A binder that settles on the strands and loops of another protein faces a chemical problem: it must cover nonpolar side chains while replacing the hydrogen bonds that nearby polar groups make with water. The target here is a lipoprotein.

Target sequence: MATTQVPYSNLVPNSNLLQPAGTALVAAPTNDMQLANAFPELTVLRVSNTDDDTALTFTVKAGDHPPALAAGQGDLAVSVAFGTVQFIGPFESGRFVQSDGSMMFTSSTTTGTVTALKVPRNT

Starting minibinder, 65 residues: SNYYDETLIIFNGNVITFDGVSITIRPMRPDETEESIFAGLEEAEMPEASKRRGIRVRFRKKDDN

The two are predicted to dock like this:
């Protein structure tokens, strides 16, 4: 059992940064991924499936505290076709933040990456 | 996939571009619309949750010429 840390890439307005390679996916049920000190409403995930024939399911886990009581909604599972990239987000803190302030993810496969982007509000 | 020259995202009033080397972010200009920014780009499939939350994504396919 291991929890892989997914770092933020903090976007700064009117700038650029080197596009990160991403964090290698680790597979459920044995392993999960964590984005510490999350800002769910500012977060966009870029999930790349580099497999050549198998879709992956990327899951954003529901939070473990009372405001996540939207019982019928729970986790957010997103299918990512092989050889493609998906963008997921932003997220409601009330649904997705864990009691320790993190967001937690799982993947069905290991053939790909995830990148967490922190996107500032421009208003 | 390595067939995209560019991915463009509009989110939180920002235009964000991925070109495979760099991520660039700038504010959306007052004279721009989503239509004008996305002109000539292919629409990507988006998860239902992302569509409802205002993320708009387009791709430019890699050109062999």
């Amino acid at each position: 059992m291991a929890t892989t840390q997914v770092p933020y890439s903090n976007l700064v307005p009117n700038s650029n940064l080197l596009q990160p390679a991403g964090t290698a996916l680790v597979a459920a049920p044995t392993n999960d991924m964590q984005l510490a000190n999350a800002f769910p409403e500012l977060t966009v995930l870029r999930v790349s499936n580099t497999d050549d024939d198998t879709a992956l399911t990327f899951t954003v886990k529901a939070g473990d505290h009372p405001p996540a009581l939207a019982a019928g909604q729970g986790d957010l599972a997103v299918s990512v076709a092989f050889g493609t990239v998906q963008f997921i987000g932003p997220f409601e803190s009330g649904r997705f933040v864990q009691s320790d302030g993190s967001m937690m993810f799982t993947s069905s496969t290991t053939t790909g990456t995830v990148t967490a982007l922190k996107v500032p509000r421009n208003t | 996939s390595n067939y995209y020259d560019e991915t463009l995202i509009i989110f939180n009033g920002n235009v964000i571009t991925f070109d495979g080397v760099s991520i660039t972010i700038r504010p959306m200009r007052p004279d721009e619309t989503e239509e004008s920014i996305f002109a000539g780009l292919e629409e990507a499939e988006m998860p239902e949750a992302s569509k409802r939350r205002g993320i708009r994504v387009r791709f430019r396919k890699k050109d062999d010429n």

All structures and binding outcomes below are computed rather than measured. Each variant alters the running best, initially the starting design, and substitutions always refer to the binder.

The first variant combines I25H, S50K and V57F. Binder Ile25 rests against target Leu11 and Pro13 and pairs backbones with target Asn14 and Ser15; binder Ser50 and Val57 both contact target Phe87. Introduced into the running best, the substitutions produce a predicted loss in binding. No reliable bound structure emerges, so the cause remains open.

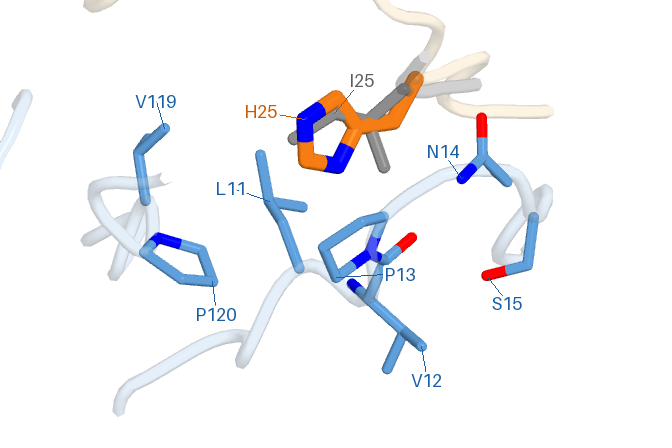
I25H is shown near target Leu11 and Pro13, with the old side chain gray, the new one orange and target residues blue. Throughout, dashed lines are the polar contacts of just the one model drawn; the description keeps to bonds found in a majority of the models.

G20D changes a glycine whose backbone hydrogen-bonds to target Gln19, and I55R an isoleucine lying against target Val44, Gly89 and Pro90. In the prediction, the pair seems to hurt binding. The binder's placement is uncertain, but burying a charge in that nonpolar patch could be costly.

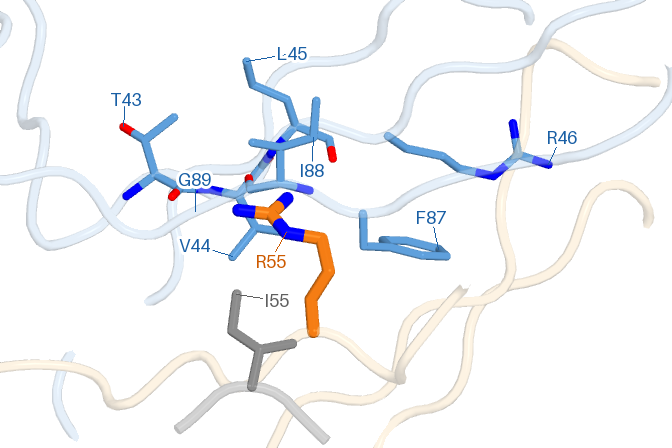
I55R is overlaid on the earlier design's pose, near target Val44 and Phe87.

D5E, N14H and V21E alter, respectively, a residue without lasting target contact, a hydrogen-bond donor to the backbone of target Pro120, and a backbone partner of target Gln19. With these substitutions, the running best is expected to be matched as a binder. The histidine packs against Pro120, and the bond to Gln19 survives, presumably because it needs no particular side chain.

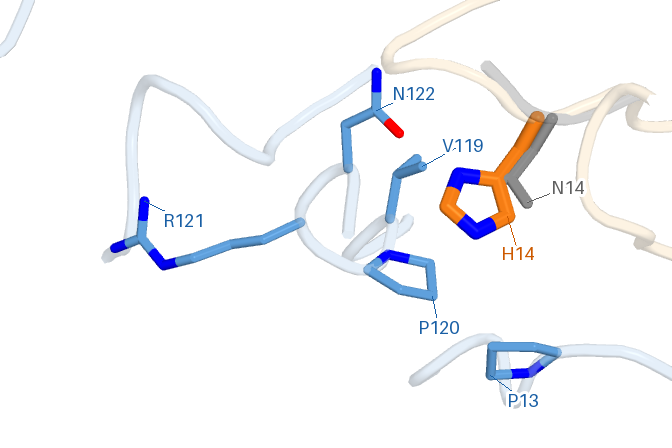
N14H is shown beside target Pro13 and Pro120.

V21E next accompanies R53Y and I55M. Binder Arg53 forms a salt bridge with target Glu92 and, like binder Ile55, covers target Gly89 and Pro90. For this variant, we would expect binding on par with the running best's. The tyrosine hydrogen-bonds to Glu92, perhaps compensating for the salt bridge, while the methionine keeps target Val44 and reaches Phe87 and Ile88.

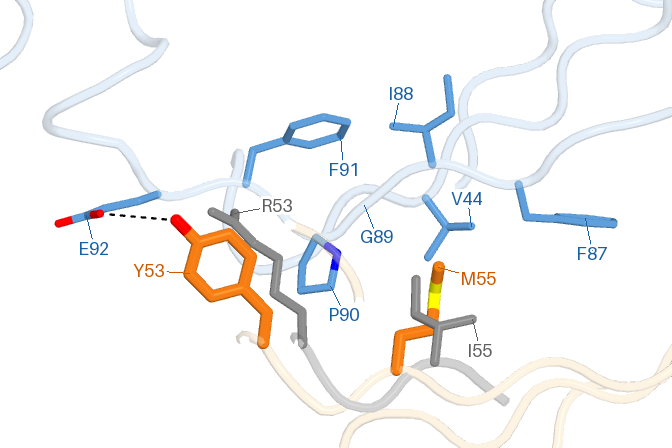
R53Y and I55M appear with target Val44, Pro90 and Glu92.

S1K, N12L and V21L replace backbone partners of target Gly83, Asn122 and Gln19, respectively. The combination is predicted to be a wash. Binder Leu12 adds nonpolar contacts with target Leu42 and Val119, but binder Lys1 loses the bond to Gly83, and the effects may cancel.

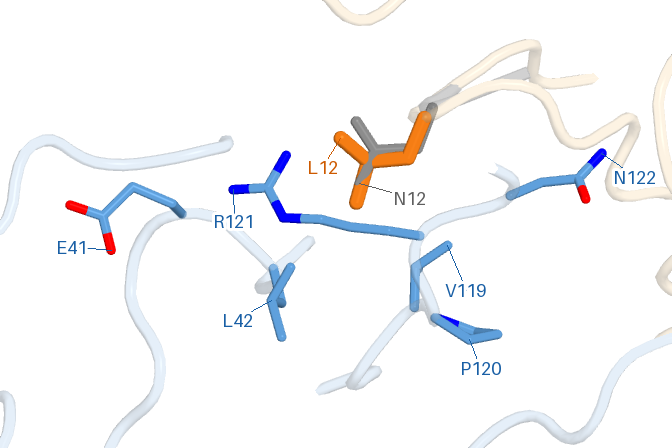
N12L is shown among target Leu42, Val119 and Arg121.

G20P, I23T and R26P fall in and just before the binder's third strand. Its Ile23 touches target Leu11, Leu17, Gln19 and Pro20, its Gly20 bonds to Gln19, and its Arg26 grazes target Asn14. For predicted binding, the set is severely detrimental. No dependable pose results. Proline lacks a backbone NH and may distort this strand, while threonine offers less nonpolar surface.

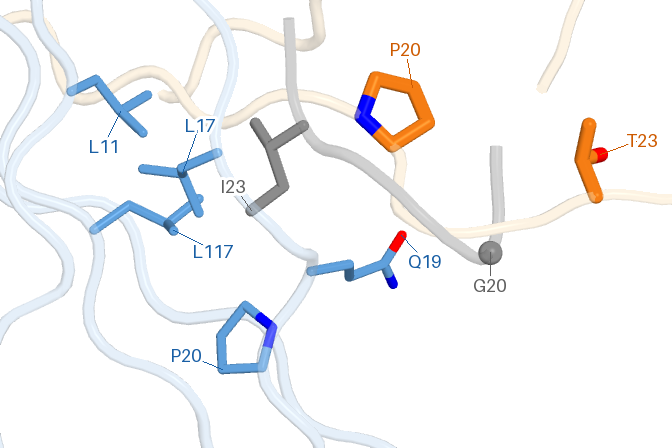
I23T and G20P are overlaid on the earlier design's pose, near target Leu17 and Gln19.

G13N, F18Y and R53N alter a glycine bonded to target Asn122, a ring set among target Gln19, Arg46, Phe87 and Leu117, and the partner of target Glu92. Introduced together, they produce a computed loss in binding. The complex is poorly defined; a buried hydroxyl or the missing salt bridge could contribute.

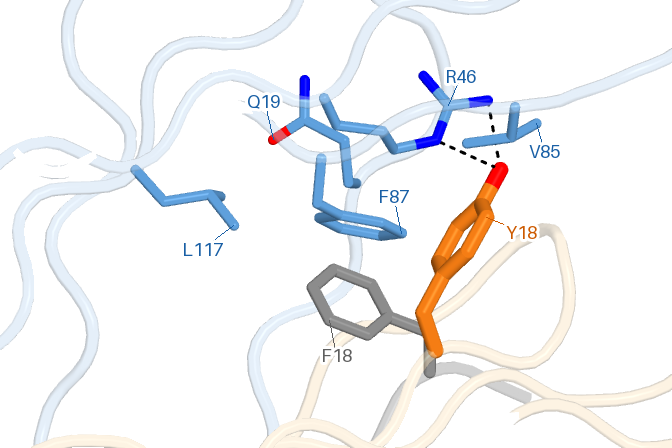
F18Y is shown with target Arg46, Phe87 and Leu117.

I16W and I25Q replace two isoleucines that meet target Leu11, the first also touching target Val119. As modelled, the pair seems to hurt binding. No convincing arrangement is found, though tryptophan may be too bulky here, or glutamine too polar.

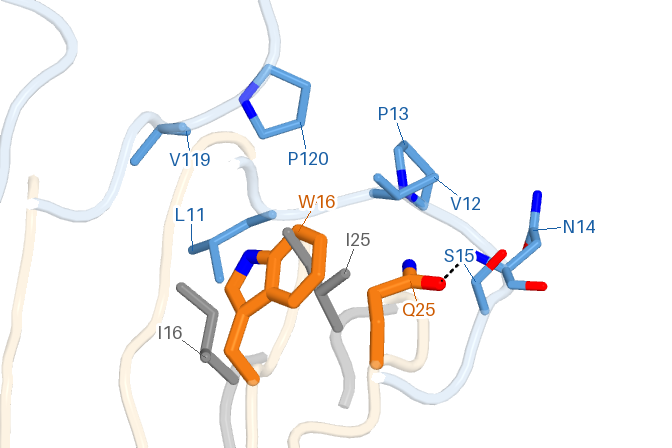
I25Q and I16W appear near target Leu11, Pro13 and Val119.

V21L returns with A49V and V57E, where the binder's alanine touches target Leu76 and its Val57 touches target Phe87. If these go ahead, the running best is predicted to remain the better binder. The new contacts are uncertain. Since V21L appeared in a neutral variant, suspicion falls on added bulk at position 49 or a carboxylate against Phe87.

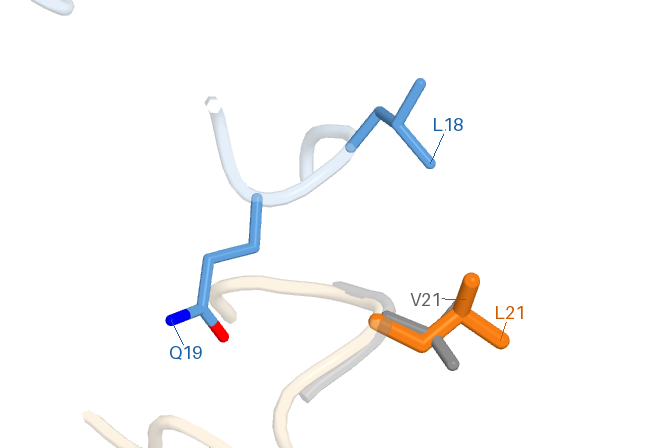
V21L is shown beside target Leu18 and Gln19.

G13S, F18S and I23S put serine at binder positions contacting target Asn122, Phe87 and Leu17, respectively. We would expect binding weaker than the running best's. The binder cannot be placed reliably, plausibly because two large hydrophobic side chains are gone.

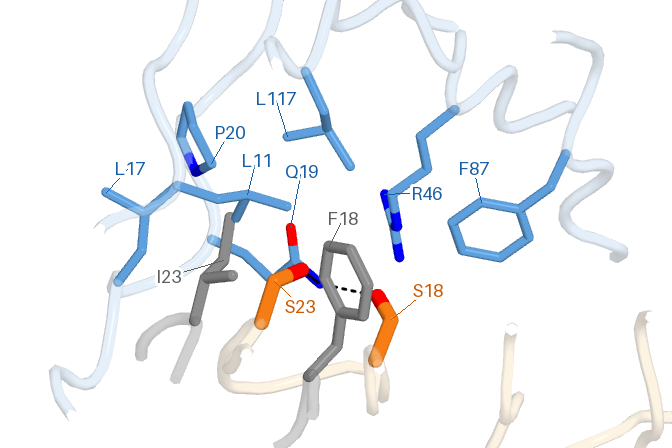
I23S and F18S appear with target Leu17, Phe87 and Leu117.

I9F changes a residue resting on target Phe87, and R53W replaces the arginine paired with target Glu92. By prediction, this is likely a wash. The phenylalanine also reaches target Val44, and the tryptophan meets target Phe91 and Phe96. The extra packing may only repay the loss of the salt bridge and other contacts.

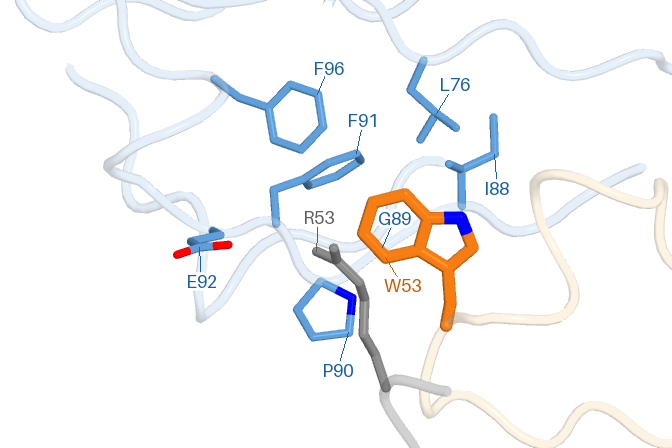
R53W is shown near target Pro90, Phe91, Glu92 and Phe96.

N14H now joins M46I and I55L. Binder Asn14 bonds to target Pro120, binder Met46 brushes target Gln86 and Phe87, and binder Ile55 covers target Val44, Gly89 and Pro90. For predicted binding, the combination is strongly beneficial, and it becomes the running best. The histidine packs against target Pro13 and Pro120, the new isoleucine stays peripheral, and the leucine lies on Val44 and Phe87. A better fit to these nonpolar patches is plausible, but no substitution can be credited alone, and N14H has also appeared in a neutral variant.

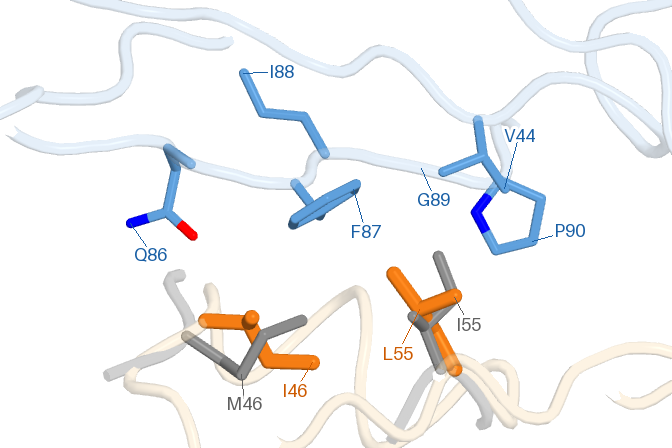
I55L and M46I appear with target Val44, Gln86 and Phe87.

S36E alters a binder helix position without lasting target contact, and F59V shrinks a side chain that skims target Val85 and Phe87. Introduced into the running best, they produce a predicted gain in binding, and both are carried forward. Neither new residue steadily touches the target, so the contacts do not explain the gain.

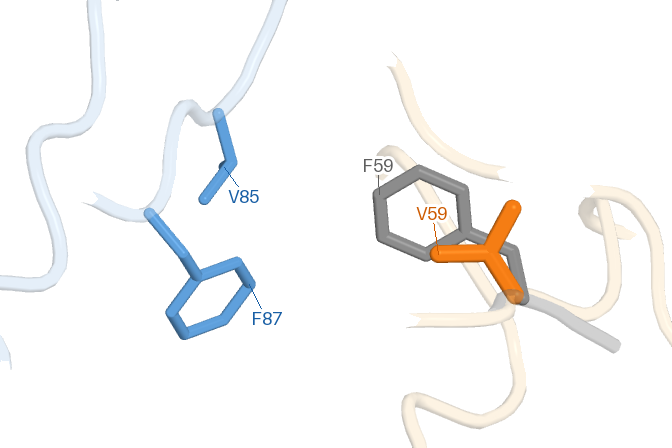
F59V is shown near target Val85 and Phe87.

F11Y, N12S and R53P change a ring lying on target Val44, Pro90 and Val119, an asparagine contacting target Pro120 and Arg121, and the partner of target Glu92. The set seems to hurt modelled binding badly. The tyrosine trades Val44 for a hydrogen bond to the backbone of target Glu41, and the serine bonds to target Pro120 and Asn122. The proline loses the arginine's contacts and may also disturb the binder's second helix.

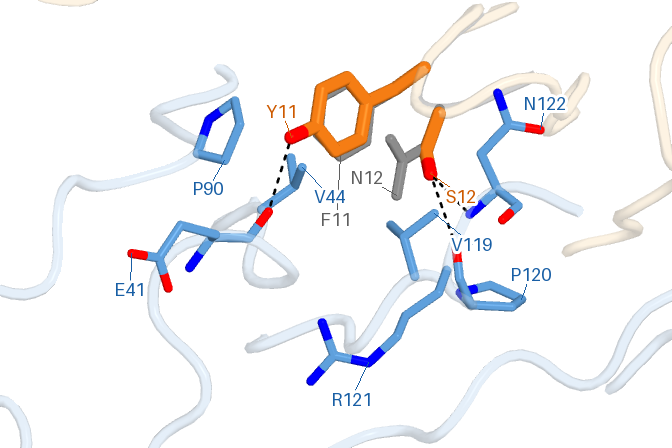
N12S and F11Y appear with target Glu41, Val44, Pro120 and Asn122.

Y3A, F11M and R26V replace a tyrosine on target Gly83 and Thr84, the same phenylalanine, and an arginine at the edge of target Asn14. With these, the running best is expected to be matched, and it is retained. The methionine keeps the ring's partners and adds target Leu42, suggesting that this position can do without aromaticity.

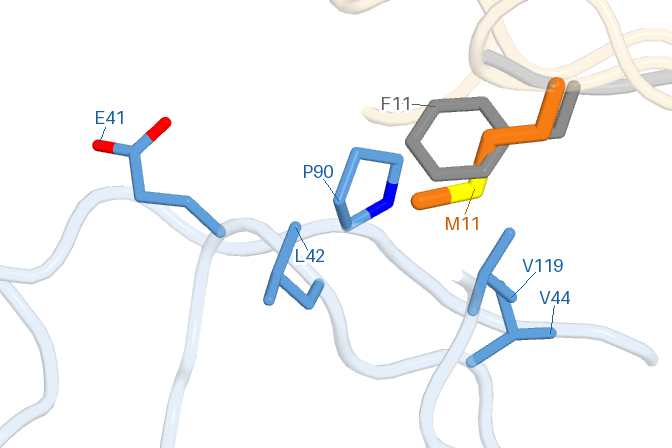
F11M is shown among target Leu42, Val44, Pro90 and Val119.

H14Y, G20L and I25H alter the histidine on target Pro13 and Pro120, the glycine near target Gln19, and the isoleucine now on target Leu11 and Pro120. We would expect binding far weaker than the running best's. Binder His25 still touches Leu11 but loses the backbone bonds to target Asn14 and Ser15, and the tyrosine loses Pro13. Broken strand pairing is a plausible cause, consistent with both earlier variants that replaced binder Ile25.

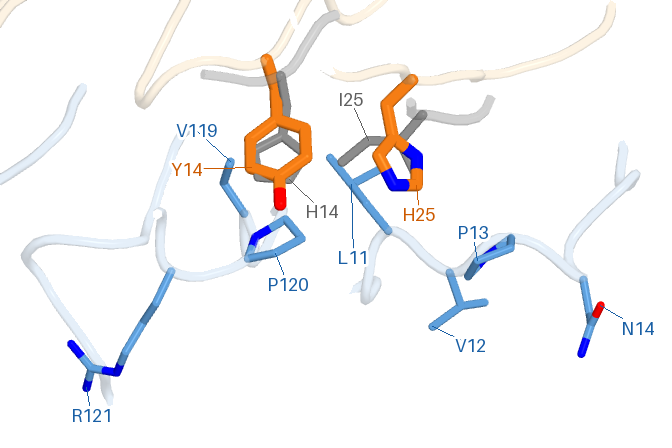
I25H and H14Y appear near target Leu11, Pro13 and Pro120.

Y3F, N12V and I46Y replace residues lying, respectively, against target Gly83 and Thr84, against Pro120 and Arg121, and loosely beside Gln86 and Phe87. This is predicted to be a major setback. The phenylalanine trades target Thr84 for Val85, the valine loses the hydrogen bond to Pro120, and the new tyrosine's backbone bonds to Gln86. Leucine at binder position 12 was tolerated earlier, so valine's branched shape or the other substitutions may matter more than lost polarity.

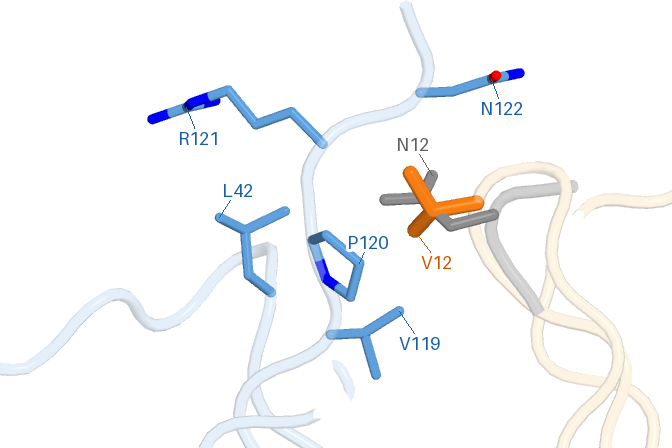
N12V is shown beside target Pro120, Arg121 and Asn122.

G13H and S22I change residues in only glancing contact, the first with target Asn122 and the second with target Leu17 through Gln19. For computed binding, the pair is neutral and is not kept. The histidine hydrogen-bonds to Asn122 and the isoleucine meets target Asn16, contacts perhaps too exposed to add much.

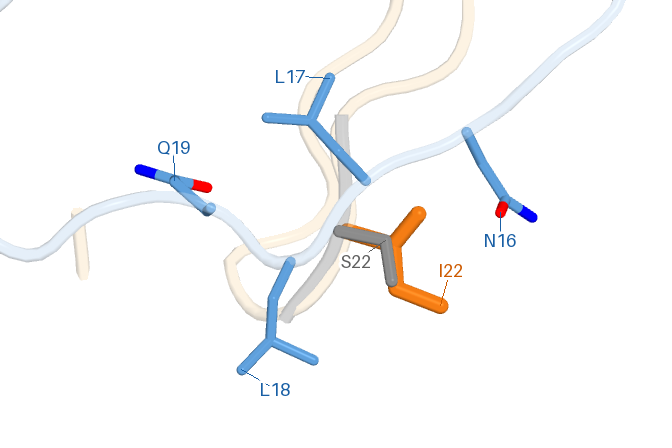
S22I is shown along target Asn16 through Gln19.

I16F, D19N and R53F replace an isoleucine on target Leu11 and Val119, an aspartate without a steady partner, and the arginine paired with target Glu92. Introduced into the running best, they produce a large predicted loss in binding. Binder Phe16 adds target Pro120, binder Asn19 grazes target Gln19, and binder Phe53 lies against target Glu41, Pro90, Phe91 and Glu92. Crowding at position 16, or a ring covering carboxylates it cannot hydrogen-bond to, may outweigh the added contacts.

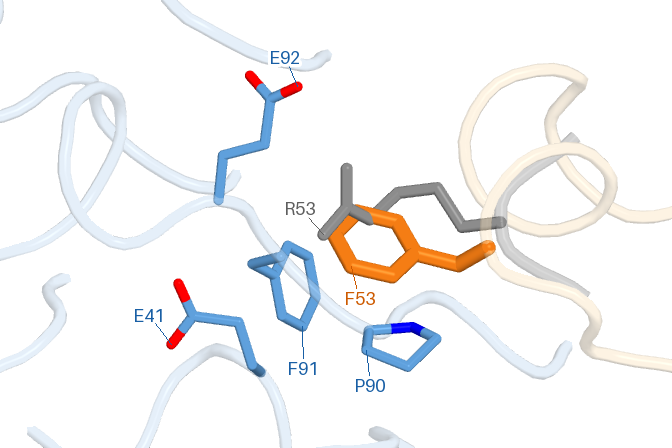
R53F is shown with target Glu41, Pro90, Phe91 and Glu92.

The best design overall carries N14H, S36E, M46I, I55L and F59V, and is predicted to bind far better than the start.

Final sequence: SNYYDETLIIFNGHVITFDGVSITIRPMRPDETEEEIFAGLEEAEIPEASKRRGLRVRVRKKDDN

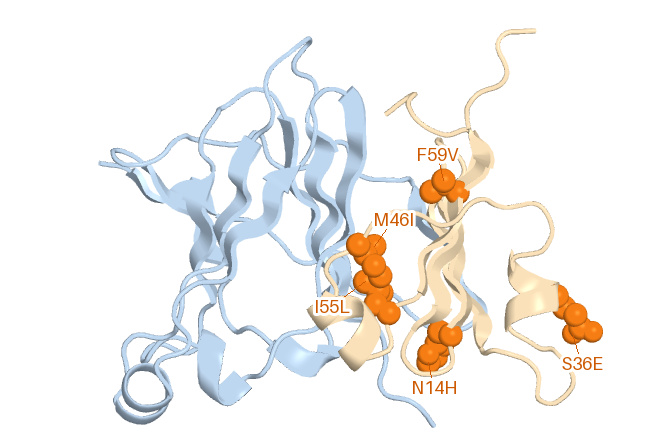
The final complex shows the target in pale blue and the binder in pale orange, with side chains that differ from the start as orange spheres.

The predictions favor a binder that pairs its backbone with the target's and lays fitted nonpolar side chains alongside. Binder Val21, Ile23 and Ile25 supply the pairing, to target Gln19, Leu17, Ser15 and Asn14; position 21 tolerates other side chains, but both isoleucines are best kept. Binder Thr7, Ile9, Phe18, Leu55 and Val57 gather around target Phe87, while binder Ile16 and a phenylalanine or methionine at position 11 cover target Val119. At the margins, the favored design sets His14 against two target prolines and Arg53 against target Glu92, although tyrosine and tryptophan at position 53 appear in neutral variants. It also carries Glu36, Ile46 and Val59, which have little or no target contact.

Because substitutions came in groups, the cautions are inferences: avoid charged or polar side chains in the nonpolar patches, large rings at binder position 16, and new prolines in the pairing strand or second helix. Extra contacts alone are no assurance of better predicted binding.